# Antibody replacements against a DUF2093 domain-containing protein

A lone phenylalanine is the only aromatic residue in this binding site, which also offers several prolines, a lysine and an arginine. The target is a DUF2093 domain-containing protein from Alphaproteobacteria, and the binder is an antibody Fv. All structures and outcomes here are computed, not measured, and real binding may differ.

Target sequence: MTSVPSPATLHYGDGEFAVLKPGPFVLCAVSGRPIPLEILRYWSVEHQEPYFSPAEALSRMVDQ

Starting antibody: VH: EVQLQQSGAELVRAGSSVKMSCKASGYTFTDFIMNWVKQRPGQGLEWIGYINPFDGSAKYNEKFKGKTTLTVDKSSSTAYMQLRSLTSEDSAVYFCARLIYDEFATFLDYWGQGTTLTVSS VL: DISMTQGTSSLSARLGDRVTISCRASQDIDGYLNWYQQKPDGTVSLLIYYASNLASGVPSRFSGSGSGTDYSLTISTLEQEDIATYFCQQMLDFPYTFGGGTKLEIK

Predicted structure:
Amino acid sequence: MTSVPSPATLHYGDGEFAVLKPGPFVLCAVSGRPIPLEILRYWSVEHQEPYFSPAEALSRMVDQ
Amino acid sequence: EVQLQQSGAELVRAGSSVKMSCKASGYTFTDFIMNWVKQRPGQGLEWIGYINPFDGSAKYNEKFKGKTTLTVDKSSSTAYMQLRSLTSEDSAVYFCARLIYDEFATFLDYWGQGTTLTVSS
Amino acid sequence: DISMTQGTSSLSARLGDRVTISCRASQDIDGYLNWYQQKPDGTVSLLIYYASNLASGVPSRFSGSGSGTDYSLTISTLEQEDIATYFCQQMLDFPYTFGGGTKLEIK
């Protein structure tokens, strides 16, 4: 039996996030693309969701 | 070891709703995202959406928004999919499948046996 | 939406043949391509993930290759238990999409 990684659950704040459930990745809320935590840079505090890139983050802001 | 046991076949009238289940065993249910997939006869597979059982959050294929609702019951390790306003286009086999991550990618490693839905007029 | 095209919907081969099934994406999917097997009884299992990684428990006669928009699944020596329908899938962007499937039959 091999150990398989599970997604993290994070709480997103201004400039930082806190780990609620450990895991190596989250899924982009817009595209569903996996984002390793070590490269996660973009998220919404209001919506509590991560984004793969600035393009997805912008898409979310326009699509209210 | 890992099993996704889906509920039995359904025969329902057009215009009604149906709710089917996917019971997980052999792993920690709340740790992994559950996907749902539709297969119509003679057609390919369509991704419906997924749900994160840890917090109940769901994402849907736009094509299925308004048609489907995904939920979970953590205490019974069971995911549910409800389909509303049924038409003959909803007649299909529906699968649940577990999302897994390795390195840079995600994939569906274990699938339920499928639930056949037949919608009658 | 990223569309996935399997150019052959049905393929006949003999036991022991080398079989190649193709899959093309409408845009570059950067290797985010999985292969699934659906047996005649309807059961579905993972074969290949991230274009070329063999899933746990899958026989080594299966292999995946490709990049960009063009991907392939190869069965080096066809066996009776390999009679199934094979689907590719991209998981780069929503909505996640599958190819139309390639049904493999004995000649």

Numbering is sequential along each chain. Every design is built from and compared with the template, the best design so far.

## Design 1

Which way does binding move with heavy-chain Phe54Ile + Leu99Ser?

Result: Sharply downward, the prediction says.

In the template, Phe54 in CDR-H2 rests against target Thr9 and Lys21, while Leu99 in CDR-H3 grazes target Phe25 and Leu27. The variant cannot be placed reliably. Both replacements remove nonpolar surface, so either could be responsible.

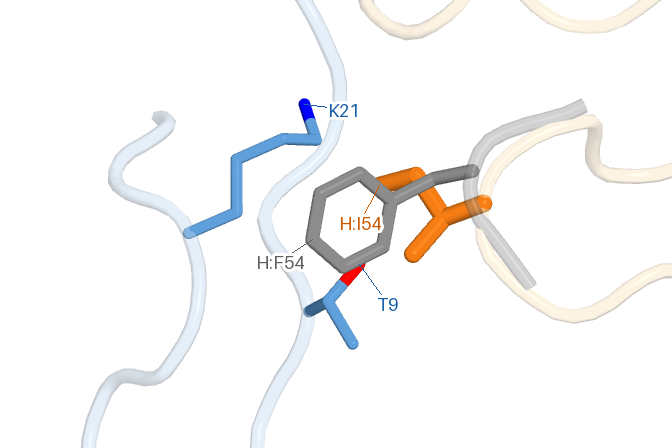
Heavy-chain Phe54Ile laid onto the template's pose, with the old side chain gray, the new one orange, and target Thr9 and Lys21 blue. These views use one predicted model apiece and draw its polar contacts as dashes; the text counts only contacts that most of the models share.

## Design 2

Is heavy-chain Leu99Val + light-chain Phe94Leu a stronger or weaker candidate?

Result: Neither; predicted binding is about equivalent.

Valine gives up the faint contacts of Leu99. In CDR-L3, Leu94 loses target Val30 but still covers target Ser31 and Gly32 and keeps the backbone hydrogen bond to Ser31. A ring seems unnecessary here.

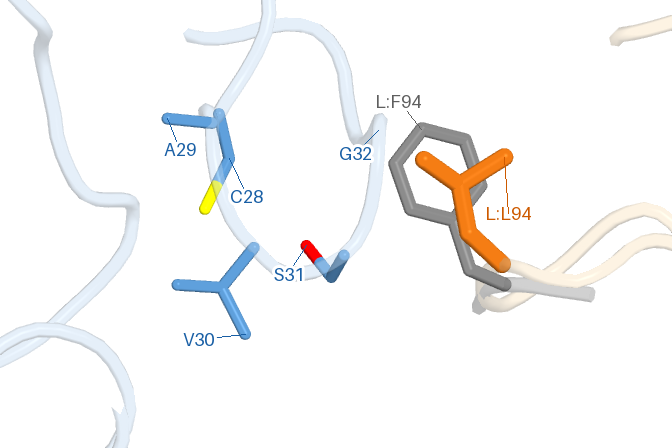
Light-chain Phe94Leu beside target Cys28 through Gly32.

## Design 3

Will light-chain Tyr32His + Asp93Glu bind worse?

Result: No, it is predicted to bind better, and becomes the template.

In CDR-L1, His32 only brushes target Pro34, which tyrosine packed against. Position 93 in CDR-L3 trades a salt bridge with target Arg33 for packing on target Ser31. These contacts do not readily explain the gain.

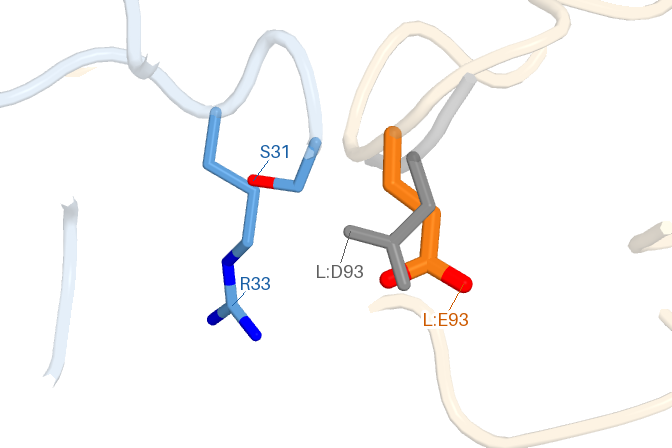
Light-chain Asp93Glu with target Ser31 and Arg33.

## Design 4

How does heavy-chain Thr106Ala compare with the template?

Result: Its predicted affinity falls far short.

Thr106 in CDR-H3 packs against target Pro34, and with alanine no dependable complex emerges. The branched threonine probably fills space beside the proline ring, and may also shape its own loop.

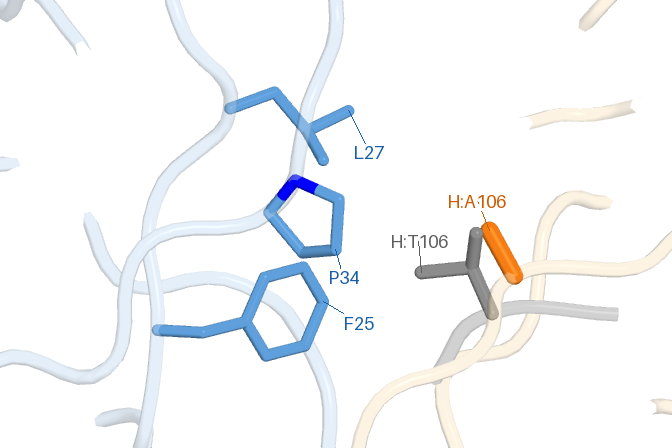
Heavy-chain Thr106Ala with target Phe25, Leu27 and Pro34.

## Design 5

Where does heavy-chain Asp31Leu + Ala105Lys take binding?

Result: Steeply downward in the model.

Asp31 in CDR-H1 lightly touches target Ser6, Pro7 and Lys21, and Ala105 in CDR-H3 skims target Pro34. The variant's position is uncertain. Losing an acid and adding a long base may both suit this lysine- and arginine-bearing site poorly.

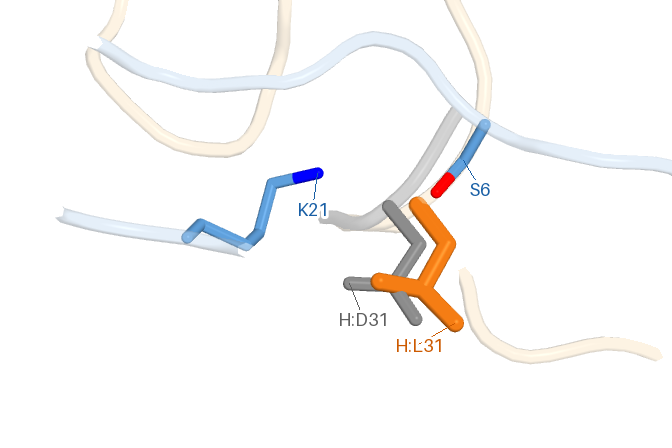
Heavy-chain Asp31Leu with target Ser6 and Lys21.

## Design 6

Does heavy-chain Phe104Arg + light-chain Phe94Met make a stronger or weaker candidate?

Result: Neither; the two look equivalent in prediction.

Position 104 in CDR-H3 leaves target Pro36 and only grazes target Pro34. Met94, like leucine, keeps the backbone bond and the packing on target Ser31 and Gly32, which may matter more than reaching target Val30.

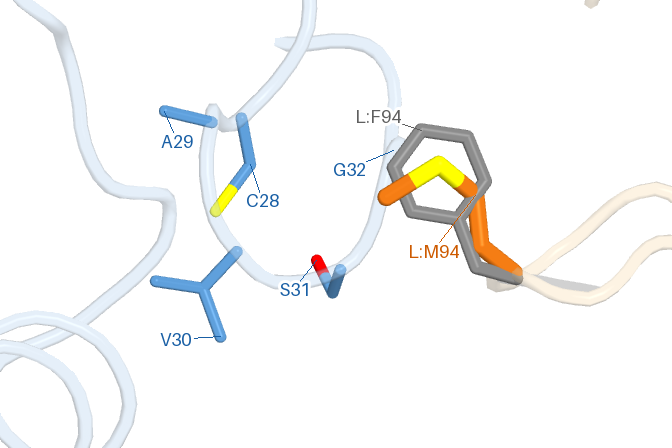
Light-chain Phe94Met beside target Cys28 through Gly32.

## Design 7

Is heavy-chain Asp31Ser + Tyr50Gly going to bind worse?

Result: Yes, much worse, as modelled.

Ser31 keeps aspartate's light contacts but lacks its charge. Glycine in CDR-H2 removes the ring that lay against target Leu27. That lost hydrophobic packing is a plausible cause, though the replacements are not separated.

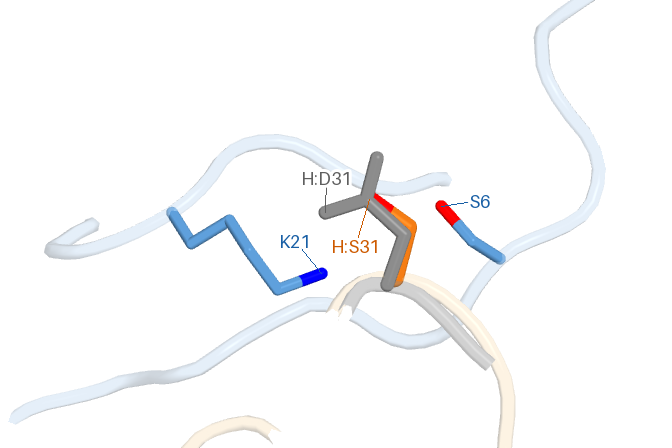
Heavy-chain Asp31Ser with target Ser6 and Lys21.

## Design 8

How does light-chain Glu93Asp measure up?

Result: It falls short of the template in predicted affinity.

Glutamate packs against target Ser31, which the shorter aspartate hardly reaches. With charge unchanged, length appears to matter, so Glu93 likely contributed to the gain in design 3.

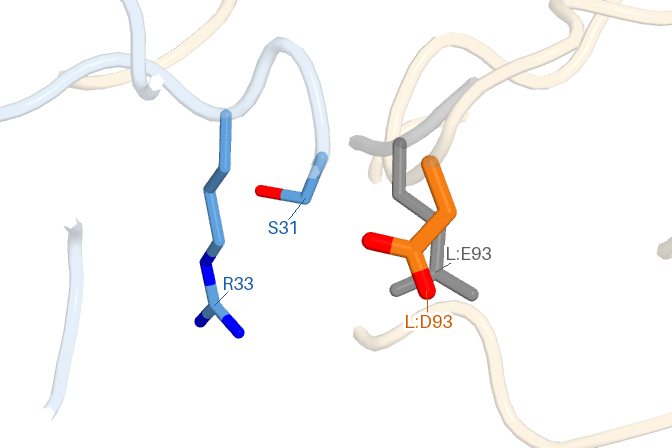
Light-chain Glu93Asp with target Ser31 and Arg33.

## Design 9

Which direction does binding take with light-chain Tyr96Met?

Result: Far downward, by prediction.

Tyr96 in CDR-L3 hydrogen-bonds to the backbone of target Gly32, which has no side chain to obstruct it. Methionine lacks both the hydroxyl and the rigid ring that aims it, which may explain why no reliable pose is found.

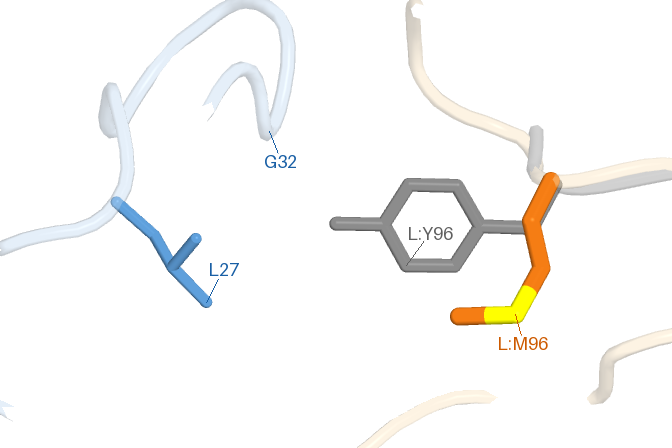
Heavy and light chains aside, light-chain Tyr96Met is laid onto the template's pose near target Leu27 and Gly32.

## Design 10

Would light-chain Glu93Asp + Phe94Ile be stronger or weaker?

Result: Much weaker, the model suggests.

Asp93 swaps packing on target Ser31 for a salt bridge with target Arg33. Ile94 keeps the backbone bond but loses target Val30 and Gly32. The drop exceeds that of Glu93Asp alone, so branching close to the backbone may fit poorly at 94.

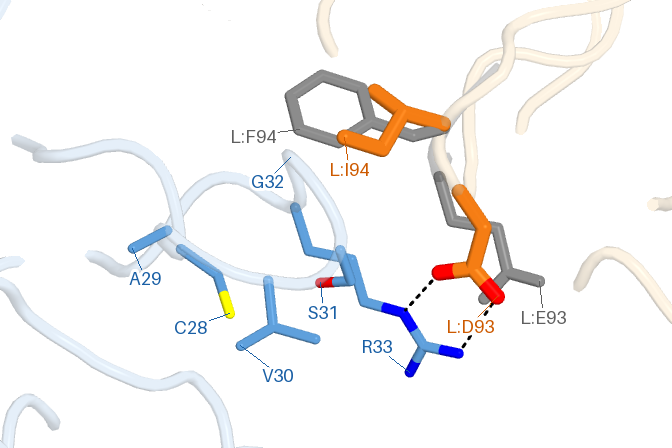
Light-chain Glu93Asp + Phe94Ile beside target Cys28 through Arg33.

## Design 11

Will heavy-chain Phe54Lys + light-chain Leu92Ile bind worse?

Result: No, about equally in prediction.

Lys54 loses target Thr9 and still lies against target Lys21, bringing like charges together. Ile92 in CDR-L3 packs on target Arg33 as leucine does. A new salt bridge from light-chain Asp30 to Arg33 may offset the repulsion.

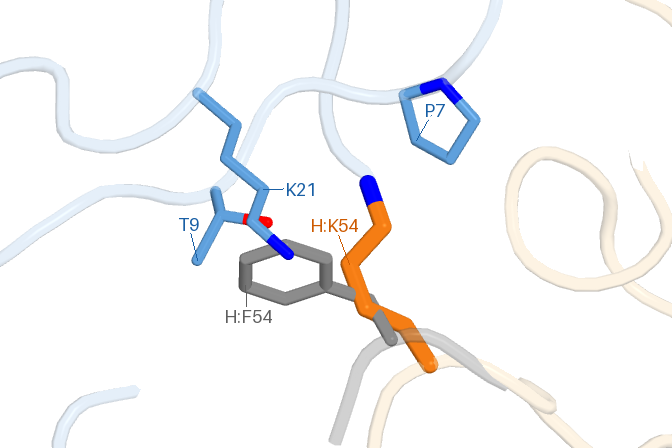
Heavy-chain Phe54Lys with target Pro7, Thr9 and Lys21.

## Design 12

How does heavy-chain Thr106Trp + light-chain Leu92Asp compare?

Result: Its expected affinity is far below the template's.

The template's Thr106 meets target Pro34 and its Leu92 meets target Arg33, but the variant has no trustworthy pose. Tryptophan may overfill the space, although aspartate could share the blame.

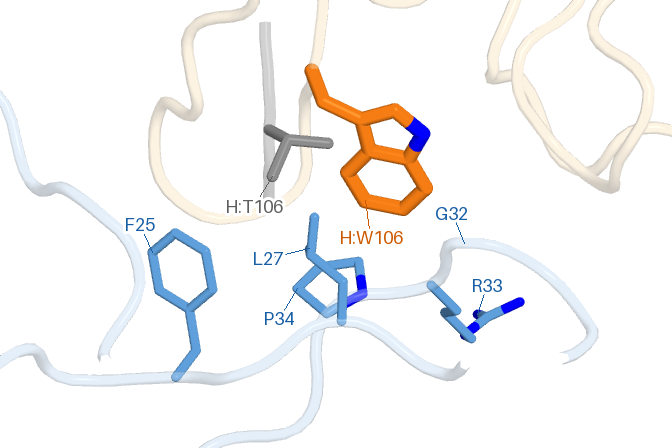
Heavy-chain Thr106Trp with target Phe25, Leu27, Gly32, Arg33 and Pro34.

## Design 13

Which way does heavy-chain Phe54Glu move binding?

Result: Upward, as predicted, and this becomes the template.

Glutamate gives up target Thr9 but keeps packing on target Lys21 and adds a salt bridge to it. Heavy-chain Asp31 also pairs with that lysine, and the heavy-chain Thr30 backbone hydrogen-bonds to it. Complementary charge apparently serves better here than an aromatic ring.

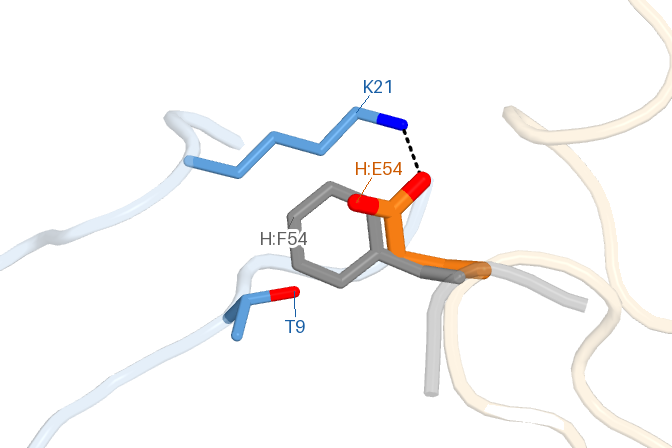
Heavy-chain Phe54Glu with target Thr9 and Lys21.

## Design 14

Is heavy-chain Lys59Ile + light-chain Phe94Tyr a stronger or weaker candidate?

Result: Weaker, according to the prediction.

Lys59 in CDR-H2 packs on target Ala29 and hydrogen-bonds to its backbone, and isoleucine does neither. Tyr94 retains the contacts that leucine and methionine kept. Suspicion therefore falls on position 59, without proof.

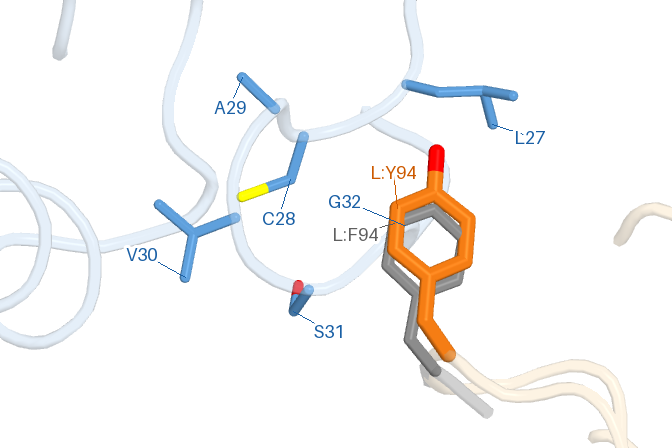
Light-chain Phe94Tyr beside target Leu27 through Gly32.

## Design 15

Is light-chain Glu93Asp + Phe94Pro going to bind worse?

Result: Yes, predicted binding is far worse.

In this template Glu93 reaches target Ser31 and Arg33, and Phe94 bonds backbone to backbone with Ser31. The variant finds no convincing placement. Proline lacks a backbone NH and restricts the loop, probably compounding the cost of aspartate.

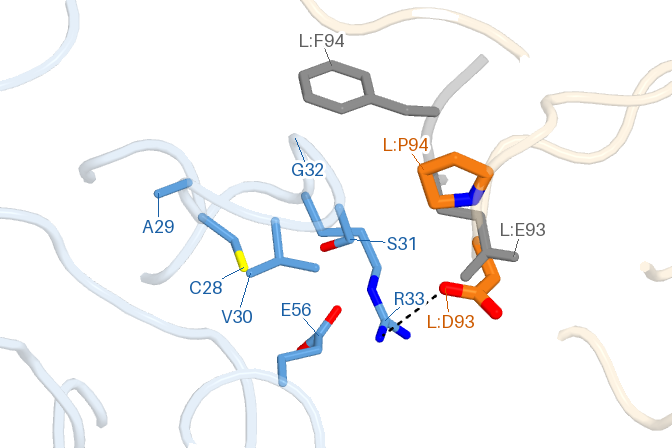
Light-chain Glu93Asp + Phe94Pro with target Cys28 through Arg33 and Glu56.

## Design 16

How does heavy-chain Thr30Trp + light-chain Leu92Asp stand against the template?

Result: It falls short in modelled affinity.

Trp30 in CDR-H1 loses the backbone hydrogen bond to target Lys21 and scarcely touches it. Asp92 replaces packing on target Arg33 with a salt bridge. Either change could be costly, and the new charge pair does not secure a gain.

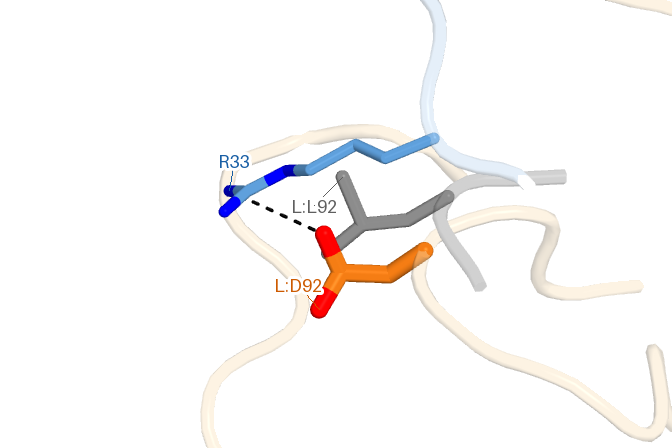
Light-chain Leu92Asp with target Arg33.

## Design 17

Where does binding go with heavy-chain Ser57Thr + Ile100Thr?

Result: Upward in the prediction, making this the template.

Position 57 in CDR-H2 has no steady target contact before or after. In CDR-H3, Thr100 turns packing on target Pro5 into a hydrogen bond to its backbone, and light-chain His32 now packs on target Pro34. The added hydroxyl is the likelier contributor, though it is not tested alone.

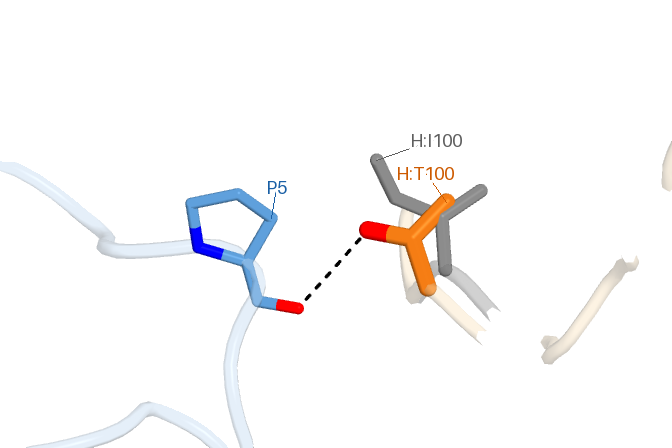
Heavy-chain Ile100Thr with target Pro5.

## Design 18

Would heavy-chain Phe104Val be stronger or weaker?

Result: Neither; it is predicted to be about equivalent.

Valine loses target Pro36 and only skims target Pro34, while heavy-chain Tyr101 and light-chain His32 stop packing on Pro34. As with arginine earlier, the Pro36 contact seems dispensable.

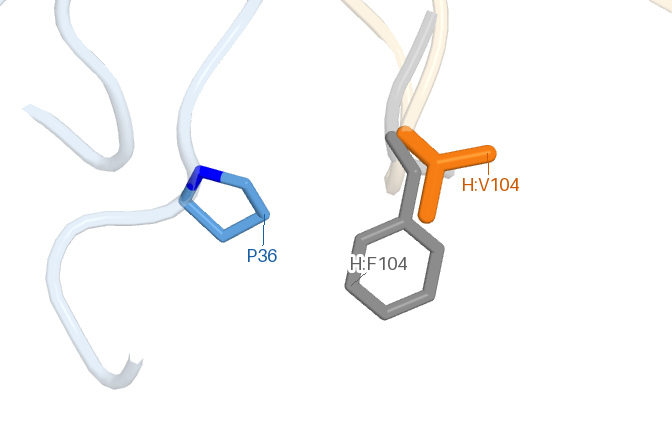
Heavy-chain Phe104Val with target Pro36.

## What the predictions favor

Design 17 is the best overall, with a confidently modelled interface and far better predicted binding than the start. It carries heavy-chain Phe54Glu + Ser57Thr + Ile100Thr and light-chain Tyr32His + Asp93Glu.

Final antibody: VH: EVQLQQSGAELVRAGSSVKMSCKASGYTFTDFIMNWVKQRPGQGLEWIGYINPEDGTAKYNEKFKGKTTLTVDKSSSTAYMQLRSLTSEDSAVYFCARLTYDEFATFLDYWGQGTTLTVSS VL: DISMTQGTSSLSARLGDRVTISCRASQDIDGHLNWYQQKPDGTVSLLIYYASNLASGVPSRFSGSGSGTDYSLTISTLEQEDIATYFCQQMLEFPYTFGGGTKLEIK

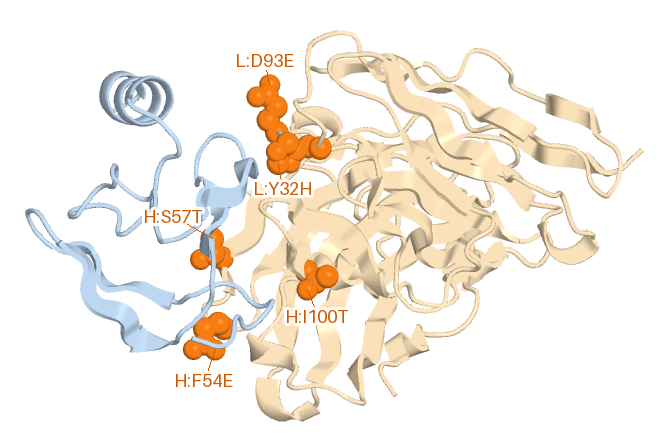
The final complex, with the target pale blue, the antibody pale orange and side chains that differ from the start as orange spheres.

The predictions favor acidic partners for target Lys21, chiefly heavy-chain Glu54, supported by Asp31. They also favor hydrogen bonds to the target's backbone: light-chain Tyr96 to Gly32, the backbone of light-chain 94 to Ser31 and, less certainly, heavy-chain Lys59 to Ala29 and Thr100 to Pro5.

Heavy-chain Tyr50 and the untested Ile33 cover target Leu27, and the untested heavy-chain Tyr101 covers target Pro24, Phe25 and Pro34. Threonine is favored at heavy-chain 106 and glutamate at light-chain 93. Light-chain 94 appears to accept phenylalanine, leucine or methionine, and heavy-chain 104 is permissive.

The predictions argue against shrinking heavy-chain Thr106, shortening light-chain Glu93 or replacing light-chain Tyr96 with methionine. Paired replacements also warn against glycine at heavy-chain 50, tryptophan at heavy-chain 106, isoleucine or proline at light-chain 94, and trading packing for a salt bridge to target Arg33.